A minibinder for a Spirochaetia single-stranded DNA-binding protein

We start with a 67-residue, four-helix minibinder that sits against both the folded core and the C-terminal tail of its target, a single-stranded DNA-binding protein from Spirochaetia. Every structure and every effect on binding described here is a computational prediction, with no laboratory measurement behind it.

The target: MANDTNIVVLIGRLTRDSELKYTSGGTAVSRFSIAVNRMKRSGDQREEEVSFFDIVVWGKFAEVLNPYLTRGKQVCVEGELRQSRWEQDGQSRSRVEVVARNLQLLGGGPSSDVDMPSDNRSRERNSSQTASPMQGFPGPEQFDDDIPF

The starting design: SPYMSRYEQARRYVAEGLRARGPEGLARALLRYLERRFGFPADLMRKLRAKSAEELIRFFMELYRDQ

Structure prediction before any mutation:
Amino acid sequence: MANDTNIVVLIGRLTRDSELKYTSGGTAVSRFSIAVNRMKRSGDQREEEVSFFDIVVWGKFAEVLNPYLTRGKQVCVEGELRQSRWEQDGQSRSRVEVVARNLQLLGGGPSSDVDMPSDNRSRERNSSQTASPMQGFPGPEQFDDDIPF
Amino acid sequence: SPYMSRYEQARRYVAEGLRARGPEGLARALLRYLERRFGFPADLMRKLRAKSAEELIRFFMELYRDQ
């Protein structure tokens, strides 16, 4: 019942196409890894360090999004760390995965529709919207078109 | 608000949106949300726009059922 805090947020790019499977109960699960870069300063030099994180997505998100979870796709993952442990040949082994609670597809894949010009899409890229910082708590008397979660 | 699951928040939002805007008004808000929040691509958004308001609301609730 009482849970310790366990929250992670990552932005990274898929290293390969996601694998979609179903449990015996029919629940979808999608698994993939993302590469996350970190720039490190060493005096005046900048070095790149890459980390790889395994992501698990369950349920409707997995089923709906898996066709778009392809190599090079940039995503934002919000979730929690989950550790599993086992023994192999007398040695303890462990793995940490991020279990996604939320997954957002971002632009900038290596060759998706970015190269396909459209007659009017260029006007509608709209980093133009700035979200209100107060949208998380709508009042009960007024319906807010923006969803707070 | 604290400790309310995302599924319960989604249910409350849907109930209030139906009351305030009716099913069609709520559906328009959900379509904007899904595209912005999850970055759904254009072909998926076309499929979602083709749904009835009831079907879209059900889809939205299903996204949060396992959260």
């Amino acid at each position: 019942m009482a849970n310790d805090t366990n929250i992670v947020v990552l932005i990274g790019r898929l290293t390969r196409d996601s694998e979609l499977k179903y449990t015996s109960g029919g629940t979808a699960v999608s698994r993939f890894s993302i590469a996350v870069n970190r720039m490190k300063r060493s005096g005046d030099q900048r070095e790149e360090e890459v980390s790889f994180f395994d992501i698990v997505v369950w349920g409707k998100f997995a089923e709906v999004l898996n066709p778009y979870l392809t190599r090079g796709k940039q995503v934002c993952v919000e979730g929690e760390l989950r550790q599993s442990r086992w023994e192999q040949d007398g040695q303890s082994r462990s793995r940490v995965e991020v279990v996604a609670r939320n997954l957002q597809l971002l632009g900038g894949g290596p060759s998706s529709d970015v190269d396909m010009p459209s007659d009017n899409r260029s006007r509608e890229r709209n980093s133009s919207q700035t979200a209100s910082p107060m949208q998380g708590f709508p009042g009960p008397e007024q319906f807010d078109d923006d969803i707070p979660f | 608000s604290p400790y309310m699951s995302r599924y319960e928040q989604a249910r409350r939002y849907v109930a209030e949106g139906l009351r305030a805007r009716g099913p069609e008004g709520l559906a328009r808000a959900l379509l904007r949300y899904l595209e912005r929040r999850f970055g759904f691509p254009a072909d998926l958004m076309r499929k979602l726009r083709a749904k009835s308001a009831e079907e879209l609301i059900r889809f939205f609730m299903e996204l949060y059922r396992d959260q």

Residues belong to the binder unless I mark them as the target's. Helix 4 and the stretch from F38 to L44 lie against a helical patch formed by target K60, F61, V64, L65 and Y68. The backbone of F38 hydrogen-bonds to that of target L105, in a strand. Helices 1 and 2, helped by F60 and Y64, hold the target's tail at F143, I147 and F149.

1. We begin with P41T and Q67F, both in loops. P41 rests on target Y68, and Q67 on target F61. With these substitutions, the binder is predicted to bind far less strongly, so the starting design remains the current lead. No reliable pose emerges, which leaves no contacts to explain the result.

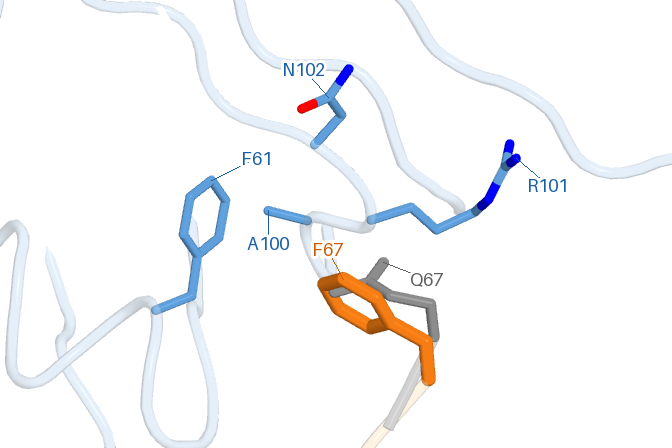
Q67F is shown with target F61, A100, R101 and N102, with the old side chain gray, the new one orange and target residues blue. These views use one predicted model apiece and draw its polar contacts as dashes; the description keeps to bonds found in a majority of the models.

2. Next come R37E and Y64M. R37, in helix 2, only grazes the target, while Y64, in helix 4, lies against target F149. Compared with the current lead, this variant's computed binding is about equivalent, and we do not keep it. The pose shifts, and M64, R6, Q9 and A10 meet target F137. These new tail contacts may offset those lost.

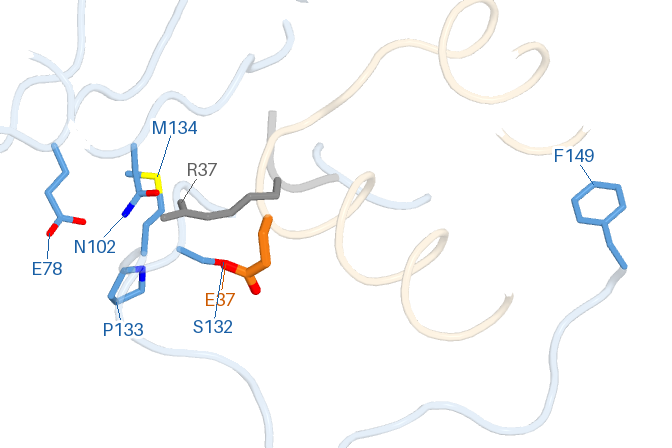
R37E is shown with target E78, N102, S132, P133, M134 and F149.

3. Now take Q9R and F38M. Q9, in helix 1, touches target F149, and F38, at the end of helix 2, touches target F61 and N102. What happens to predicted binding is that it rises sharply, making this the current lead. Both new residues keep those contacts, but the binder resettles: Y33 hydrogen-bonds to target N102, and R6 escapes the like charge of target R101. Flexible methionine may permit a better fit, though we cannot separate its effect from the arginine's.

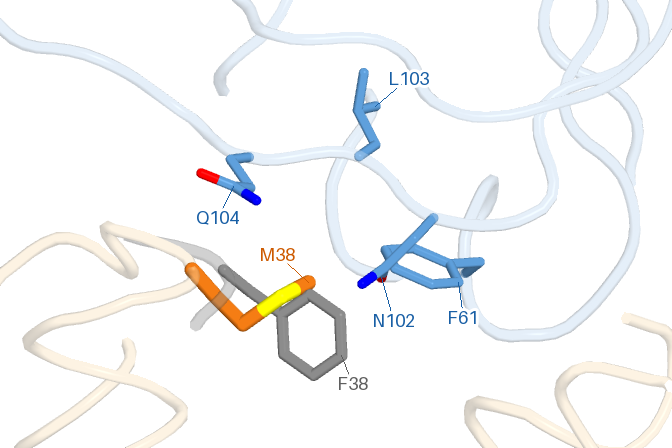
F38M is shown with target F61, N102, L103 and Q104.

4. In helix 4, we try F59Y and E62S. F59 covers target K60 and V64, and E62 leans on the same lysine. Variant versus current lead: a large predicted advantage to the lead. Both new side chains hardly reach the target, the pose moves, and Y33 loses its hydrogen bond to target N102. The added hydroxyl may suit this greasy patch poorly, and serine may be too polar and short to pack.

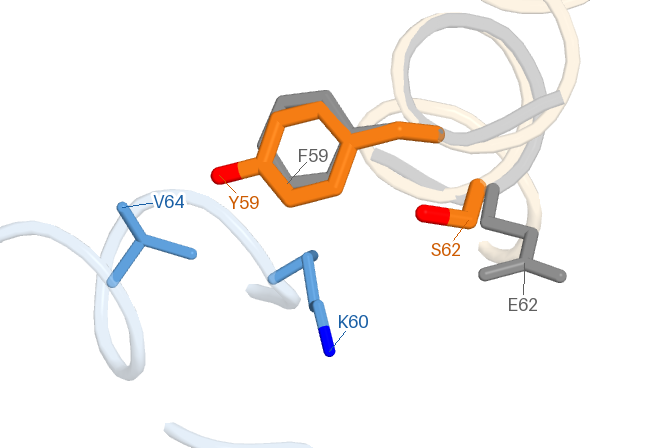
F59Y and E62S are shown with target K60 and V64, with the old binder laid onto the new pose.

5. F40Y and P41R change the loop after helix 2, where F40 contacts target L65 and P41 contacts target Y68. The binder bearing them is expected to stick far worse than the current lead. Its placement is too uncertain to read contacts from. The loop may depend on proline's rigidity, on a purely nonpolar ring beside it, or on both.

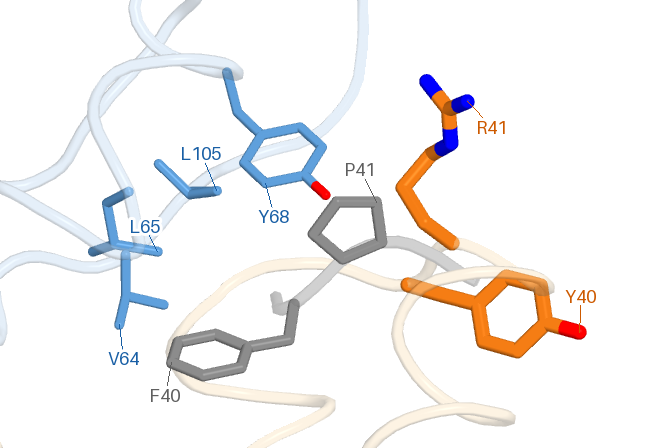
P41R and F40Y are shown with target V64, L65, Y68 and L105, with the variant laid onto the earlier design's pose.

6. Consider M38T with D66Q. M38 touches target F61 and N102 and pairs with the backbone of target L105, while D66, near the binder's end, meets target G59 and R101. Relative to the current lead, predicted binding is far worse. Q66 still reaches target G59, but T38 keeps only target F61 and loses the backbone bond. A short, polar side chain branched at its beta carbon probably fits poorly here.

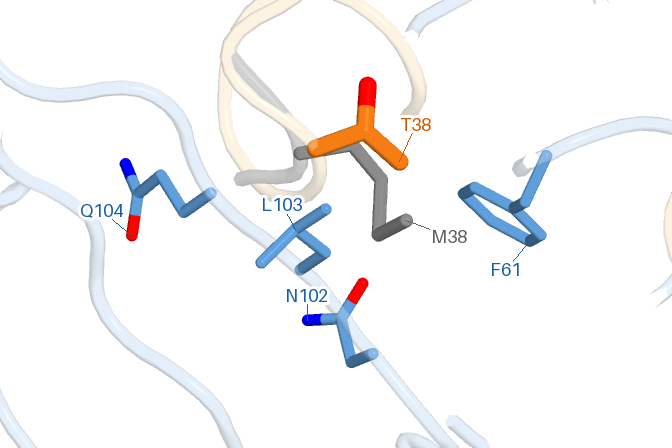
M38T is shown with target F61, N102, L103 and Q104.

7. We return to helix 4 with F59L and E62A. Both old residues touch target K60, and F59 also reaches target V64. Edited this way, the binder is predicted to bind less strongly than the current lead. Both replacements still touch the lysine, but L59 misses the valine, and Y33 and Y64 lose interactions with target N102. Phenylalanine's broad ring may be needed to span the patch.

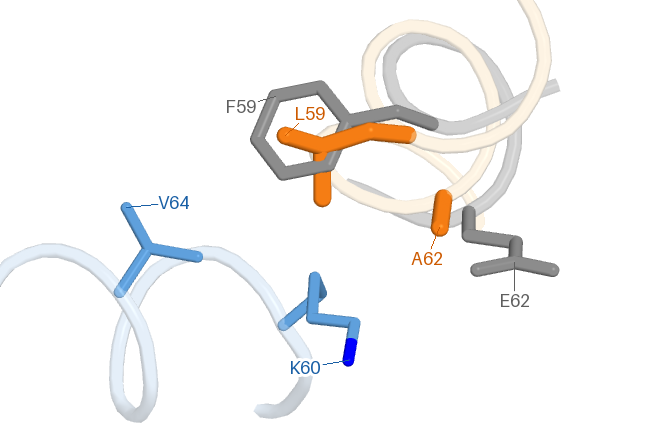
F59L and E62A are shown with target K60 and V64.

8. Here we have M38L and A42P. M38 lies against target F61 and N102, while A42, at the start of helix 3, has no lasting target contact. Set against the current lead, computed binding is better, and both substitutions carry forward. L38 retains target F61 and the backbone bond to target L105, and P42 makes no consistent contact. The contacts do not explain the gain, though leucine and proline might help hold the binder in shape.

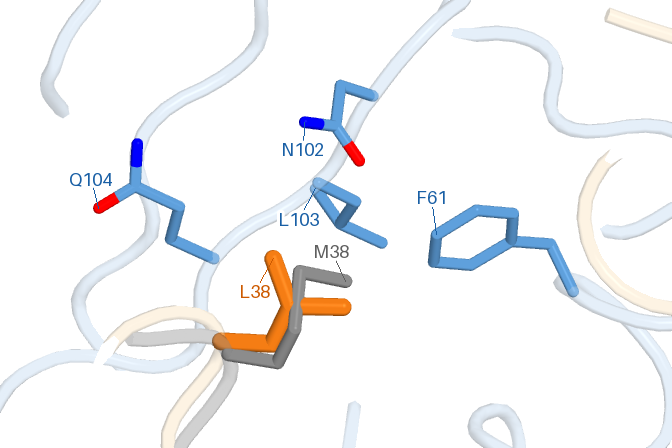
M38L is shown with target F61, N102, L103 and Q104.

9. Next are A10M and Y64N. A10 touches target F149, and Y64 now contacts target F61, N102 and F149, hydrogen-bonding to the asparagine. What happens to modelled binding is that it falls far below the current lead's. M10 still touches target F149, but N64 has no stable partner. Asparagine is probably too short to bridge core and tail as tyrosine does.

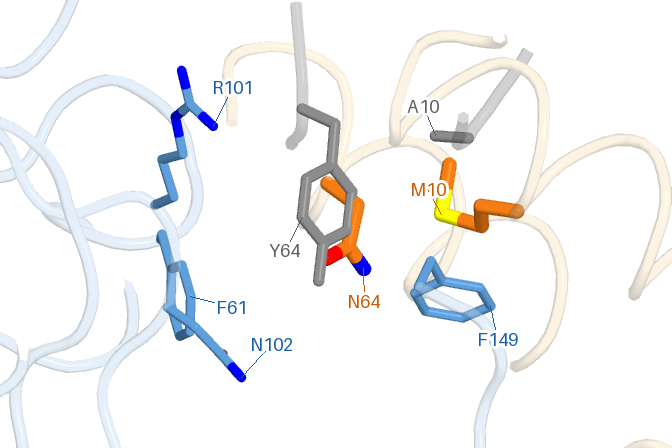
Y64N and A10M are shown with target F61, R101, N102 and F149.

10. R6Y and E62P replace two charged residues. R6, in helix 1, forms a salt bridge with target E78 and touches target N102 and F149, while E62 pairs with target K60. Variant versus current lead: the prediction strongly favors the lead. There is no trustworthy pose to inspect. Neither salt bridge is possible now, and proline may distort helix 4.

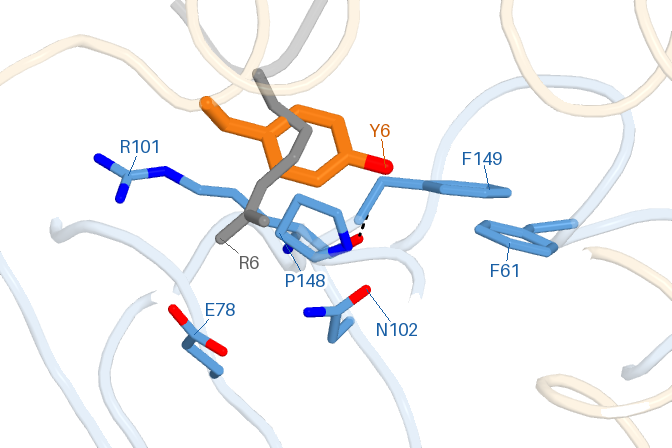
R6Y is shown with target F61, E78, R101, N102, P148 and F149.

11. Now we try R21Q and Y33Q. R21 has no regular target partner, while Y33, in helix 2, hydrogen-bonds to target N102 and lies on target I147 and F149. This binder is expected to stick far worse than the current lead. Q33 keeps only target I147, the pose shifts, and Y64 also lets go of target N102. The tyrosine at 33 seems to help tie the tail to the core.

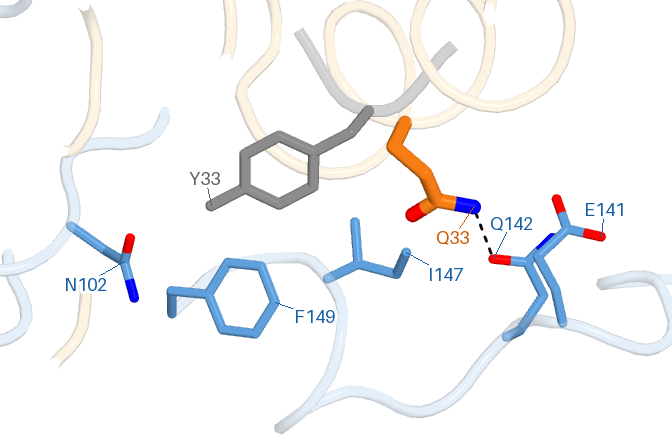
Y33Q is shown with target N102, E141, Q142, I147 and F149.

12. Staying in helix 2, take Y33H and R37H. Y33 links target N102 with the tail, and R37 just brushes target Q104. Relative to the current lead, the pair is predicted to bind worse. H37 brushes the same residue, while H33 holds only target I147. As with glutamine, the likely problem is a side chain that lacks tyrosine's reach.

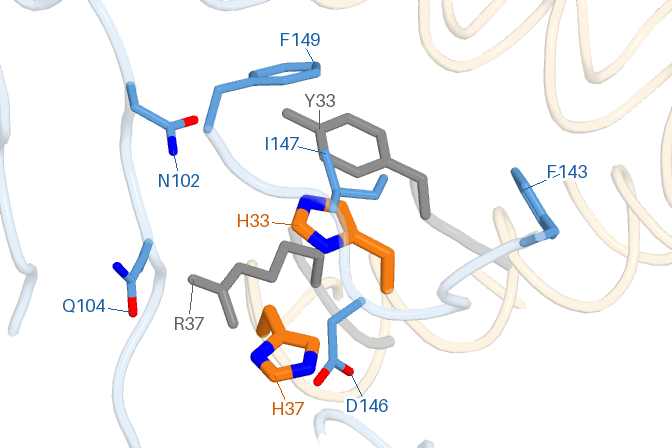
Y33H and R37H are shown with target N102, Q104, F143, D146, I147 and F149.

13. Y13F removes a hydroxyl, and L38I moves a methyl branch. Y13 lies along target I147, P148 and F149, and L38 meets target F61 and L105. With both changes, the binder is predicted to bind far less strongly than the current lead. F13 loses target P148, and although I38 keeps its contacts, the bonds from R6 to target E78 and Y33 to target N102 disappear. Isoleucine, like threonine, is beta-branched and may strain this helix end, but Y13F could also contribute.

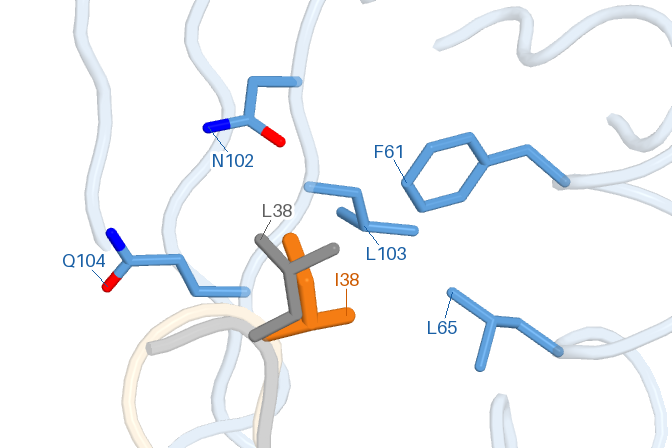
L38I is shown with target F61, L65, N102, L103 and Q104.

14. This variant combines F40Y and E62R. F40 rests on target L65, and E62 forms its salt bridge with target K60. Compared with the current lead, its computed binding is far worse. Y40 keeps the leucine contact, while R62 puts a positive charge beside the lysine. Repulsion is a plausible cause, although both variants containing F40Y have fared badly.

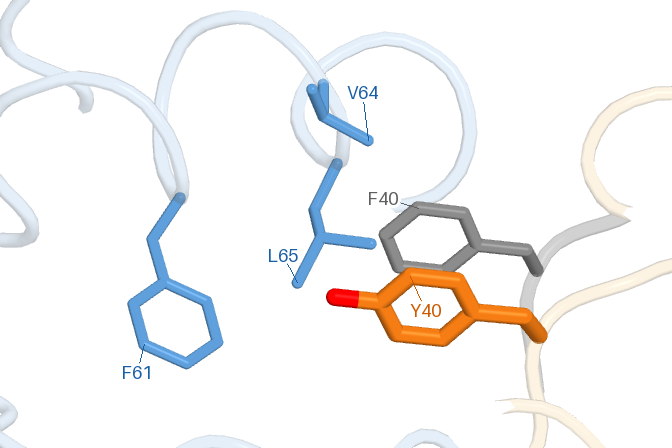
F40Y is shown with target F61, V64 and L65.

15. We move to R37W and Y64T. R37 skims target Q104, and Y64 spans target F61, N102 and F149. Predicted binding drops steeply from that of the current lead. Tryptophan adds no real contact, T64 has no firm hold, and in the shifted pose Y33 loses its bond to target N102. Again, a small polar residue seems unable to fill position 64.

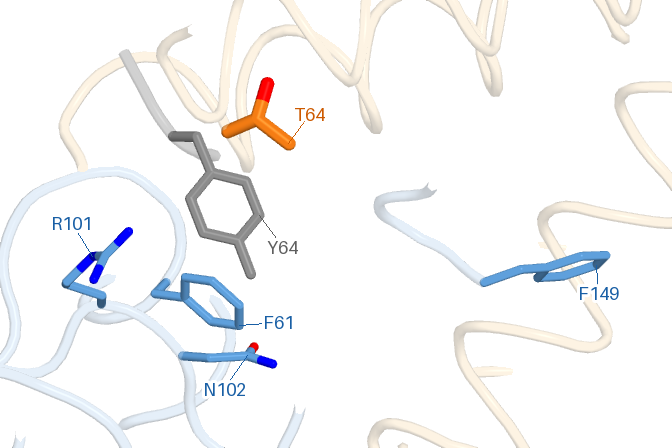
Y64T is shown with target F61, R101, N102 and F149.

16. Back in the loops, we have P41I and Q67W. P41 touches target Y68, while Q67 now hydrogen-bonds to the backbone of target W58 and rests on target F61 and R101. Variant versus current lead: the lead has a large computed advantage. I41 adds a contact with target L105, but W67 loses the hydrogen bond and the pose shifts. Extra nonpolar bulk apparently cannot replace that polar anchor, the proline's stiffness, or both.

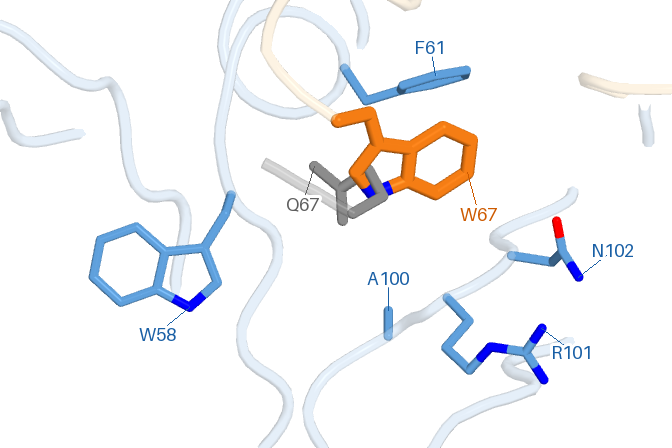
Q67W is shown with target W58, F61, A100, R101 and N102.

17. Consider L63W and Q67M. L63, in helix 4, sits on target K60 and F61, and Q67 bonds to the backbone of target W58. The binder bearing these is expected to hold on far less well than the current lead. W63 reaches target V57, R101 and N102, but M67 loses the backbone bond and E62 its salt bridge. The bulky ring may displace its neighbors, and methionine lacks glutamine's hydrogen-bonding amide.

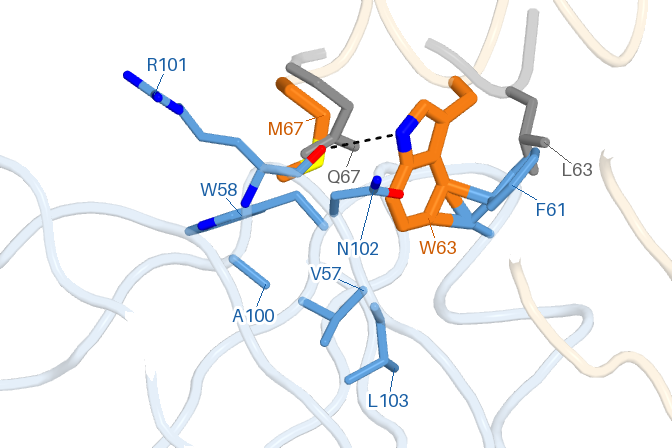
L63W and Q67M are shown with target V57, W58, F61, A100, R101, N102 and L103.

18. Next are R6T and R37H. R6 pairs with target E78 and touches target N102 and F149, while R37 only grazes target Q104. Relative to the current lead, this variant is predicted to bind better, and it takes over. T6 settles against target R101, H37 against target Q104, and R9 picks up the salt bridge to target E78 while touching target F137. A small neutral residue at 6 may make room for R9, though neither substitution is tested alone.

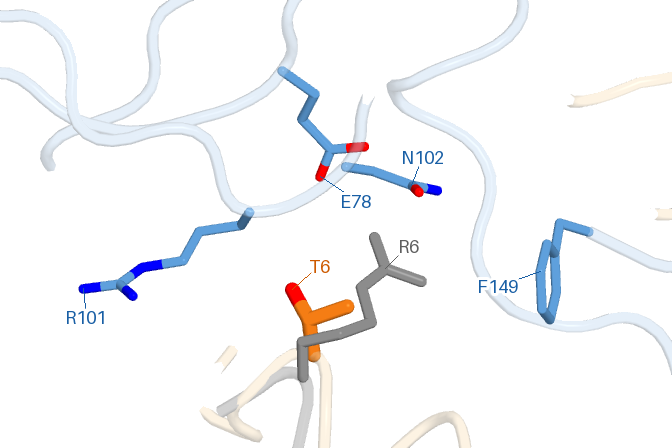
R6T is shown with target E78, R101, N102 and F149.

19. Now take F60Y and L63W in helix 4. F60 touches target F149, and L63 covers target K60, F61 and V64. With these substitutions, the binder is predicted to bind far less strongly than the current lead. The pose shifts, Y60 hydrogen-bonds to the backbone of target P138, and W63 trades target V64 for target L65. The hydroxyl may redirect the tail, and tryptophan again looks too large for position 63.

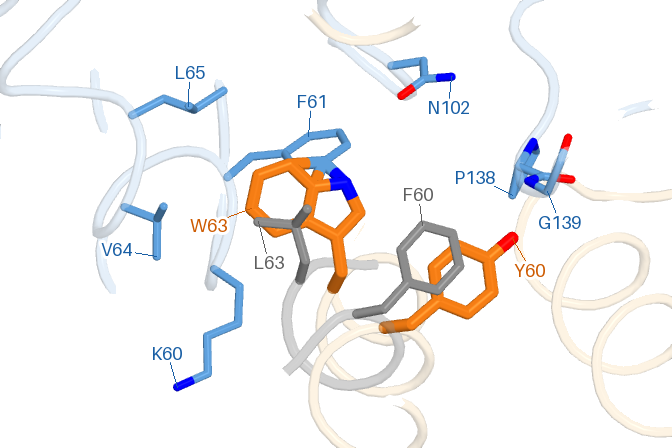
L63W and F60Y are shown with target K60, F61, V64, L65, N102, P138 and G139.

The best design overall is variant 18, which differs from the start by R6T, Q9R, R37H, F38L and A42P. It is predicted to bind far better than the starting design, and its interface is modelled with confidence.

Its sequence: SPYMSTYERARRYVAEGLRARGPEGLARALLRYLERHLGFPPDLMRKLRAKSAEELIRFFMELYRDQ

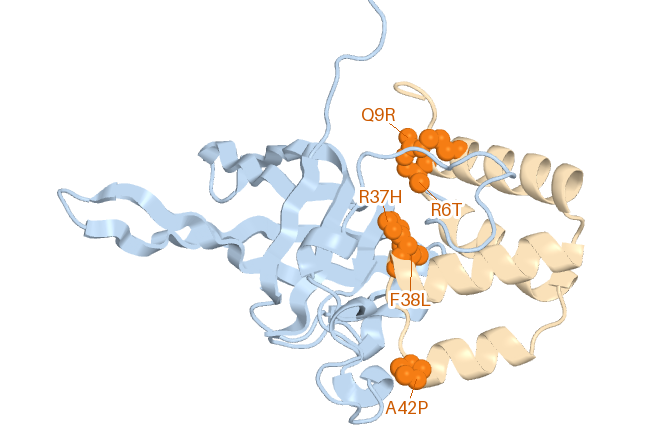
The whole final complex is shown with the target pale blue, the binder pale orange and the side chains that differ from the start as orange spheres.

So what does this target want? Because the substitutions come in pairs, each preference is an inference. On the target's helical patch, the predictions favor nonpolar side chains of the appropriate size: F40, P41, L44, F59 and L63, with acidic E62 beside target K60. At position 38 they favor leucine or methionine, with the backbone paired to target L105. They favor tyrosines at 33 and 64, both bonding to target N102, and glutamine at 67 for the backbone of target W58. The aromatic rings of Y13, Y33 and F60 hold the target's tail. Around these, the best predicted combination has small T6, R9 paired with target E78, H37 on target Q104, and proline at 42.

The predictions argue against beta-branched residues at 38, smaller polar residues at 33 or 64, tryptophan at 63, and nonpolar replacements at 67. They also disfavor the variants that add a hydroxyl to F40, F59 or F60, and those that give up P41 or E62.